Side-chain changes in a nanobody directed at a Lysinibacillus tetratricopeptide repeat protein

The site on this Lysinibacillus tetratricopeptide repeat protein poses a mixed chemical problem: isoleucines and leucines on its helices lie beside a glutamate-bearing loop, so a binder must cover hydrocarbon while leaving carboxylates hydrated or hydrogen-bonded. All structures and binding effects described here are computed, not measured.

Target sequence: MKNKAIDTMISGLKEPLTDLEKSSAFIYIGQLYVDLKEYNKASEYFHKGLKIVEHQEFYFSPNFSKIIKIFIKNEELEKATYWLENFKRRIPFDKKFSKTR

Starting nanobody: QVQLQESGGGLVQAGGSLRLSCAASGRASSIALVGWFRQAPGKEREFVATIILNLGLTYYTDSVKGRFTISRDNAKNTVYLQMNSLKPDDTAVYYCAATERVRNKFSEPERYDYWGQGTQVTVSS

In silico complex, binder last:
Amino acid sequence: MKNKAIDTMISGLKEPLTDLEKSSAFIYIGQLYVDLKEYNKASEYFHKGLKIVEHQEFYFSPNFSKIIKIFIKNEELEKATYWLENFKRRIPFDKKFSKTR
Amino acid sequence: QVQLQESGGGLVQAGGSLRLSCAASGRASSIALVGWFRQAPGKEREFVATIILNLGLTYYTDSVKGRFTISRDNAKNTVYLQMNSLKPDDTAVYYCAATERVRNKFSEPERYDYWGQGTQVTVSS
């Protein structure tokens, strides 16, 4: 079921999507890989999804702390630090980013 | 130059608790990453826990997760390892280690530039 959902999401990426929509799709694929315990693939999709929108405004999601934890679990401390610092710089836009851990 | 001093080790019965301290001196404000390692007799030094100081992120090896908590006191340049529900298998010399760089593969001892002298923890059954 998870692999079929991944295939469906990847197929949907062929459509014309905004950057925010592409980012959300990559992050969702990353979450499916977490459920499959394929943490390297999860990390890859999370990073790619965030890179697409790294210079744009977006609202906080509770999933961002989970993403940081996956980077740490993979011992990818540089990615974890990079994205946590990016998220904390967004607090003036959305105060909920103060919750990212 | 950074100097690290562990304290808080000792003898405790299984199920008990200890709190280890790692006090940093010298250029302590330059430290980015602090880890705890342990070494039982006849074994290689193994990773226990780490904290990224400026971000407060922590990570634990699976065998201590839920029982050990790493924390810091910025005012004292001190990192703590709270060890609860201790088991005989936790018996080891515990070392704190530090580096000035945020680095991947933080479970590898080679990533750390500064080391304390170690403190013995002995858990009796």

Numbering is sequential along each chain and follows no antibody scheme. Every change is made in the binder, and each trial is compared with the template, the best design so far.

Trial 1. Valine is put in place of both Arg101 and Phe106 in the binder's CDR3. Arg101 has no stable contact; Phe106 lies against target Ile72, Glu75 and Leu77, its backbone hydrogen-bonding to Glu75. With these changes, the predicted hold on the target loosens greatly. No reliable pose emerges. Branched valine may distort the loop, although either change could be responsible.

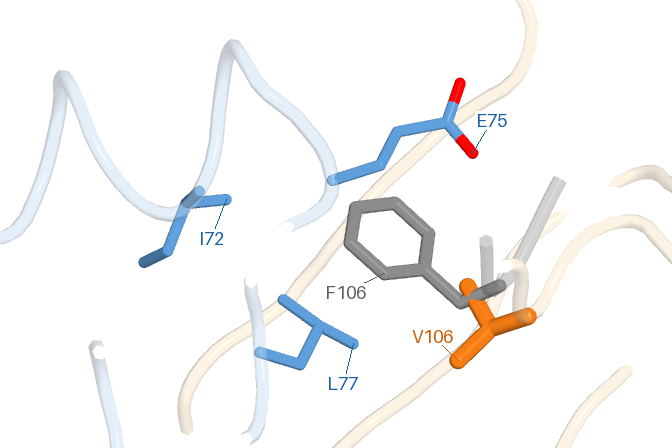
Valine (orange, new) in place of Phe106 (gray, old), with target Ile72, Glu75 and Leu77 (blue). Here and below, any dashes link polar atoms that lie close in one sampled model; only those that persist from model to model count as bonds in the text.

Trial 2. CDR3 takes asparagine in place of Arg103, which grazes target Leu77 and Glu78, and tyrosine in place of Ser107, which hydrogen-bonds to target Glu75 through backbone and side chain. Bearing these substitutions, the binder is predicted to bind far less strongly. Its placement is uncertain; tyrosine plausibly cannot put its hydroxyl where serine meets the carboxylate.

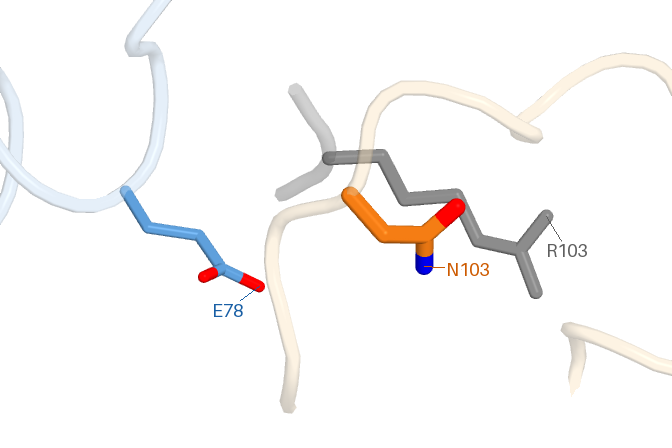
Asparagine in place of Arg103, with target Glu78.

Trial 3. Tyrosine stands in place of CDR2 Leu55, which touches target Thr81 and Leu84, and lysine in place of CDR3 Asn104, which contacts target Glu76 and Glu78 and hydrogen-bonds to the backbone of Leu77 and Glu78. The computed outcome is a greatly destabilized complex. New contacts cannot be assigned. Lysine's charge, though complementary, may be a poor exchange for the amide's hydrogen bonds.

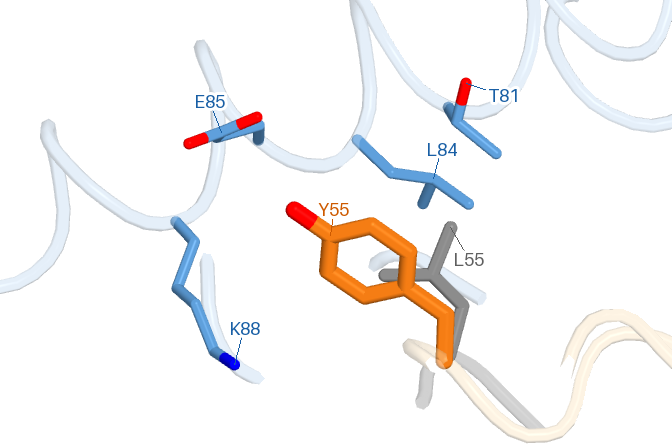
Tyrosine in place of Leu55, with target Thr81, Leu84, Glu85 and Lys88.

Trial 4. Valine goes in place of CDR1 Leu33 and phenylalanine in place of CDR2 Ile52; both original residues rest on target Leu77. For this variant, the interface is predicted to bind better, and both changes enter the template. Val33 only brushes Leu77, while Phe52 spans target Leu77 and Thr81. The smaller residue may make room for the ring, but their contributions are not separated.

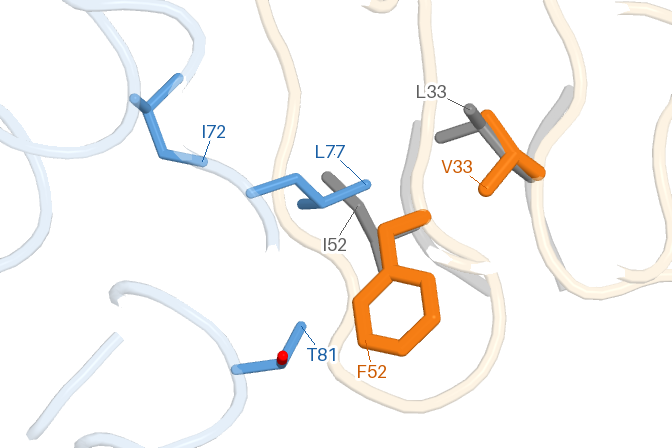
Phenylalanine in place of Ile52 and valine in place of Leu33, with target Ile72, Leu77 and Thr81.

Trial 5. Serine in place of Asn104 accompanies arginine in place of Ser107. The original side chains hydrogen-bond to the target's Glu75–Glu78 stretch. With this pair, the modelled hold weakens sharply. No dependable pose results. Serine may be too short, and arginine too long, to reproduce those bonds.

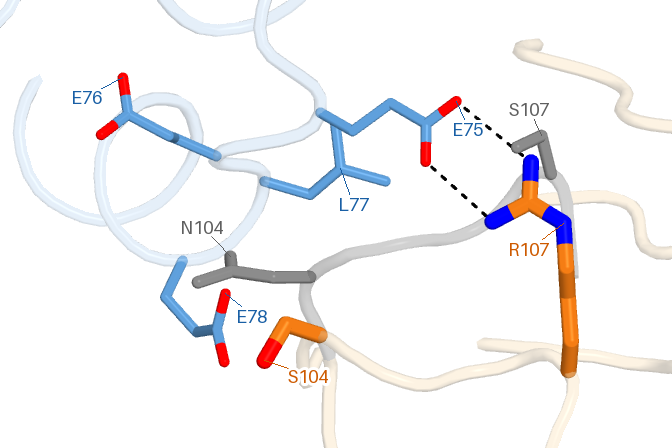
Serine in place of Asn104 and arginine in place of Ser107, with target Glu75 through Glu78.

Trial 6. CDR3 receives valine in place of Phe106, which touches target Ile72, Glu75 and Leu77, and tryptophan in place of Tyr112, which has no persistent contact. So substituted, the binder is expected to bind much less strongly. Its position is unresolved. Val106, shared with trial 1, is the likelier cause, though it is not tested alone.

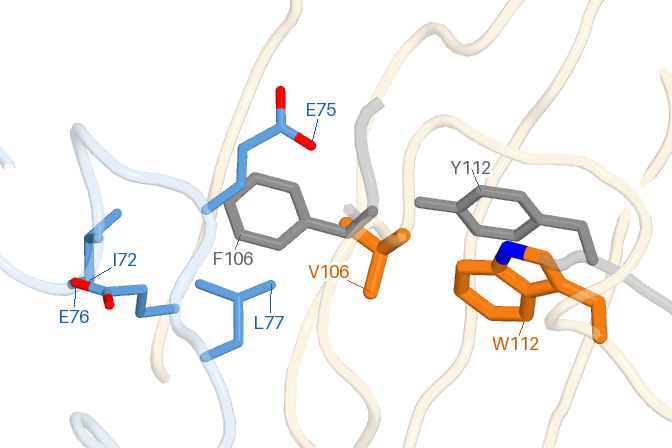
Valine in place of Phe106 and tryptophan in place of Tyr112, with target Ile72, Glu75, Glu76 and Leu77.

Trial 7. Tryptophan is put in place of Leu55, which meets target Thr81 and Leu84, and tyrosine in place of Ser107, a partner of target Glu75. The predicted outcome is severe destabilization. No trustworthy pose is found; either aromatic side chain may crowd its site.

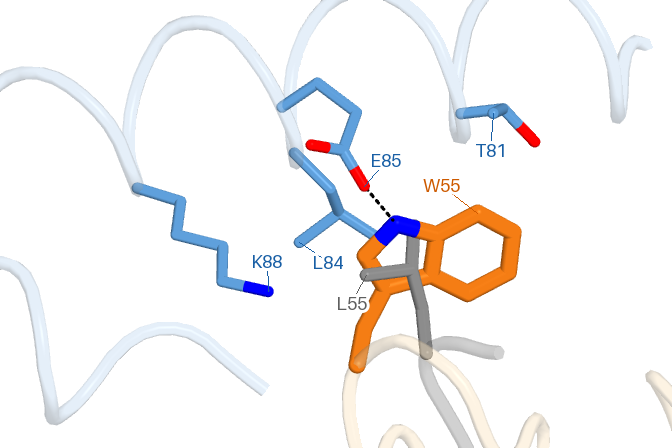
Tryptophan in place of Leu55, with target Thr81, Leu84, Glu85 and Lys88.

Trial 8. Serine goes in place of Asn104, which bonds to the target backbone at Leu77 and Glu78, and asparagine in place of Lys105, which pairs backbone to backbone with target Glu75. For this variant, computed binding is far worse. The contacts are indeterminate. Since asparagine could still supply the backbone bond at 105, loss of the Asn104 amide seems the likelier cause.

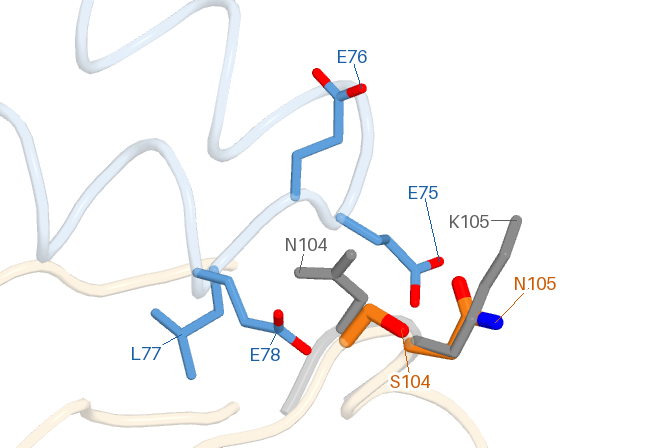
Serine in place of Asn104 and asparagine in place of Lys105, overlaid on the template's pose, with target Glu75 through Glu78.

Trial 9. Serine stands in place of CDR2 Asn54, which skims target Glu85, and proline in place of Phe106, which contacts target Ile72, Glu75 and Leu77. With these changes, the predicted hold tightens, and both are kept. Pro106 touches Glu75 but, lacking an amide hydrogen, forfeits the backbone bond. Binder Leu57 gains target Ala80, Tyr59 trades target Lys73 for Glu75, Asn104 adds a backbone hydrogen bond to target Glu78, and Phe52 leaves target Leu77. Proline may stiffen CDR3 in a favorable shape, though Ser54 could contribute.

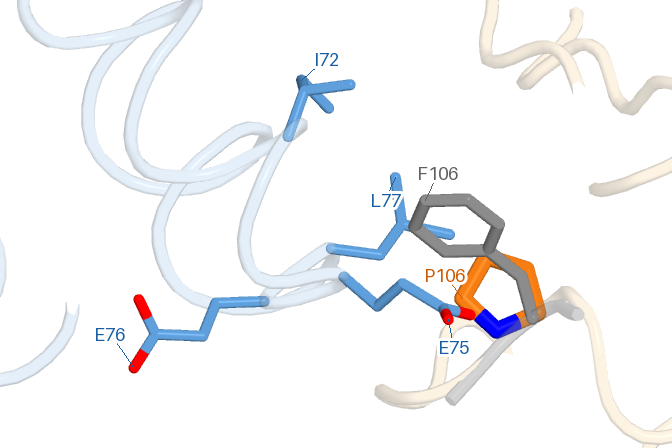
Proline in place of Phe106, with target Ile72, Glu75, Glu76 and Leu77.

Trial 10. CDR2 takes threonine in place of Ser54, which grazes target Glu85, and valine in place of Leu55, now against target Thr81, Leu84 and Glu85. Bearing both, the binder is predicted to bind far less strongly. Thr54 remains marginal and Val55 reaches only Leu84; binder Leu57 and Lys105 lose packing against target Ala80 and Glu75, respectively. Valine is probably too short to cover this helix face.

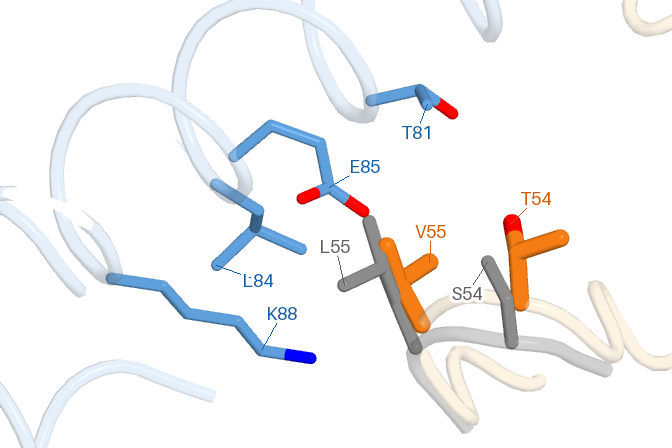
Valine in place of Leu55 and threonine in place of Ser54, with target Thr81, Leu84, Glu85 and Lys88.

Trial 11. Isoleucine goes in place of Leu55, which covers target Thr81, Leu84 and Glu85, and glutamine in place of CDR2 Tyr59, which rests on target Ile72 and Glu75. The modelled outcome is a much less stable complex, with no reliable pose. Altered branching at 55 or loss of the flat ring at 59 may spoil the fit.

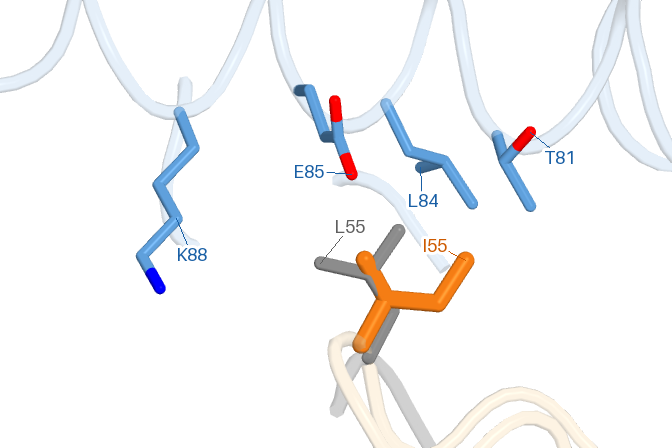
Isoleucine in place of Leu55, with target Thr81, Leu84, Glu85 and Lys88.

Trial 12. Glutamate is put in place of CDR2 Leu57, which sits against target Ile72, Ala80 and Leu84, and arginine in place of Tyr59, which touches target Ile72 and Glu75. For this variant, the interface is expected to bind far worse. Its geometry is uncertain, but burying charges against a nonpolar patch is probably costly.

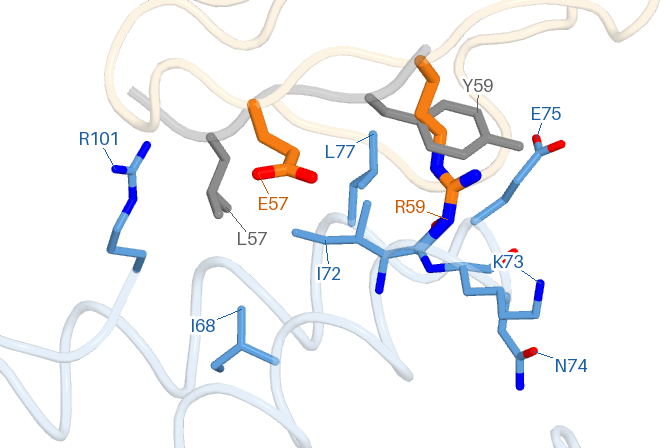
Glutamate in place of Leu57 and arginine in place of Tyr59, with target residues including Ile68, Ile72, Lys73 and Glu75.

Trial 13. Tryptophan in place of Leu57, on that nonpolar patch, accompanies glutamine in place of Asn104, which bonds to target Leu77 and Glu78. With these changes, the computed hold loosens greatly. The binder cannot be placed reliably. Both changes preserve chemical class while adding size, suggesting limited room at one or both positions.

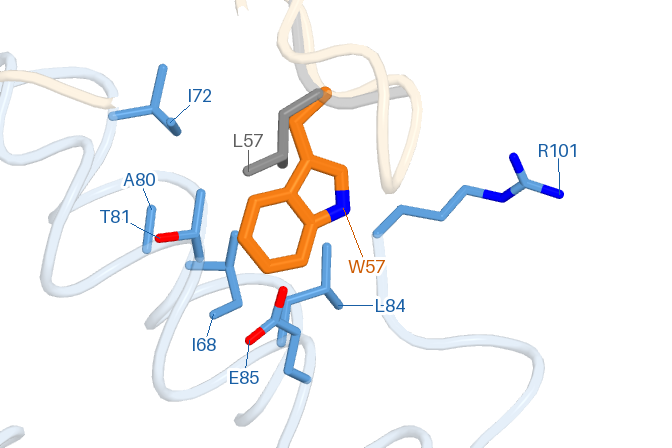
Tryptophan in place of Leu57, overlaid on the template's pose, with target residues including Ile68, Ile72, Ala80 and Leu84.

Trial 14. Arginine stands in place of Leu55, which contacts target Thr81, Leu84 and Glu85, and methionine in place of Tyr59, which contacts target Ile72 and Glu75. Bearing this pair, the binder is predicted to bind much more weakly. No clear pose emerges. Any attraction between arginine and Glu85 apparently fails to make up for the original packing.

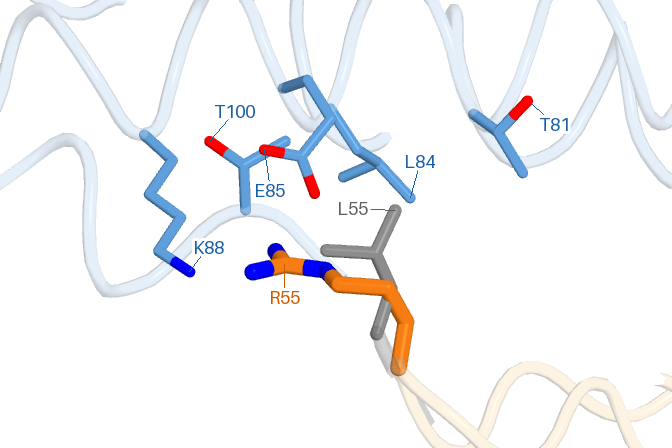
Arginine in place of Leu55, with target residues including Thr81, Leu84, Glu85 and Lys88.

Trial 15. Isoleucine returns in place of Phe52, which touches target Thr81, and phenylalanine in place of Pro106, which touches target Glu75. The predicted outcome is a destabilized complex. Both restored residues contact target Leu77, and Phe106 regains its backbone bond to Glu75, but position 52 loses Thr81 and the contacts gained in trial 9 disappear. Because Ser54 remains, those gains probably depend on proline, perhaps together with Phe52.

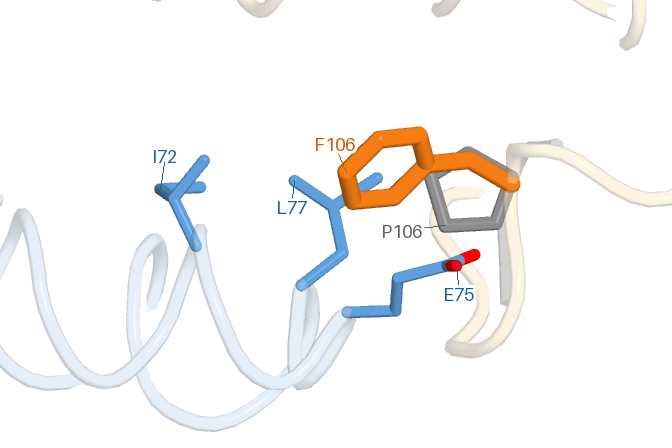
Phenylalanine in place of Pro106, with target Ile72, Glu75 and Leu77.

Trial 16. Histidine goes in place of Phe52, which lies against target Thr81, and aspartate in place of CDR3 Glu110, which has no lasting contact. For this variant, the interface is predicted to bind better, and both changes are retained. His52 keeps the Thr81 contact and adds a hydrogen bond to it; Asp110 makes no steady contact, and binder Lys105 loses its packing against target Glu75. A polar ring plausibly suits threonine better, although the histidine is not tested alone.

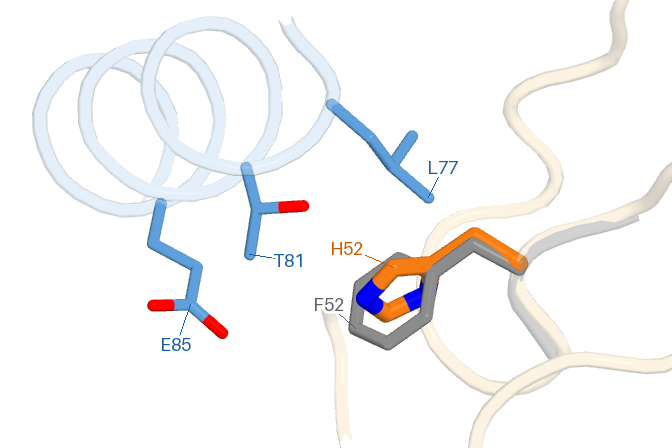
Histidine in place of Phe52, with target Leu77, Thr81 and Glu85.

The best design is that of trial 16, carrying Val33, His52, Ser54, Pro106 and Asp110. It is predicted to bind far better than the starting nanobody, and its interface is modelled with confidence.

Final sequence: QVQLQESGGGLVQAGGSLRLSCAASGRASSIAVVGWFRQAPGKEREFVATIHLSLGLTYYTDSVKGRFTISRDNAKNTVYLQMNSLKPDDTAVYYCAATERVRNKPSEPDRYDYWGQGTQVTVSS

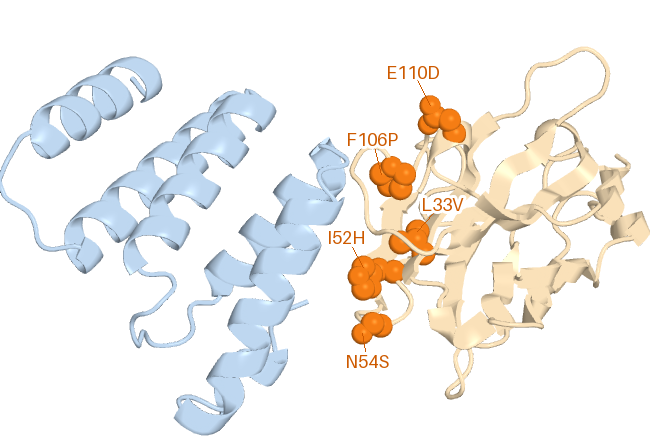
The final complex, with the target pale blue, the binder pale orange and side chains that differ from the start as orange spheres.

Against the target's helices, the predictions favor a closely fitted CDR2: leucine at 55 across target Thr81, Leu84, Glu85 and Lys88, leucine at 57 on Ile72, Ala80 and Leu84, tyrosine at 59 over Ile72 and Glu75, and a hydrogen-bonding ring at 52 beside Thr81. Around the acidic loop, they favor precise hydrogen bonding from CDR3: Asn104 to the target backbone, and Ser107 and the Lys105 backbone to target Glu75, with Val102 and Pro106 covering target Leu77. They disfavor shorter, differently branched, bulkier or charged residues at 55, charge or bulk at 57, ring loss at 59, valine at 106, and replacement of Asn104 or Ser107, even by positive residues. Because every trial pairs two changes, these preferences for single positions remain inferences.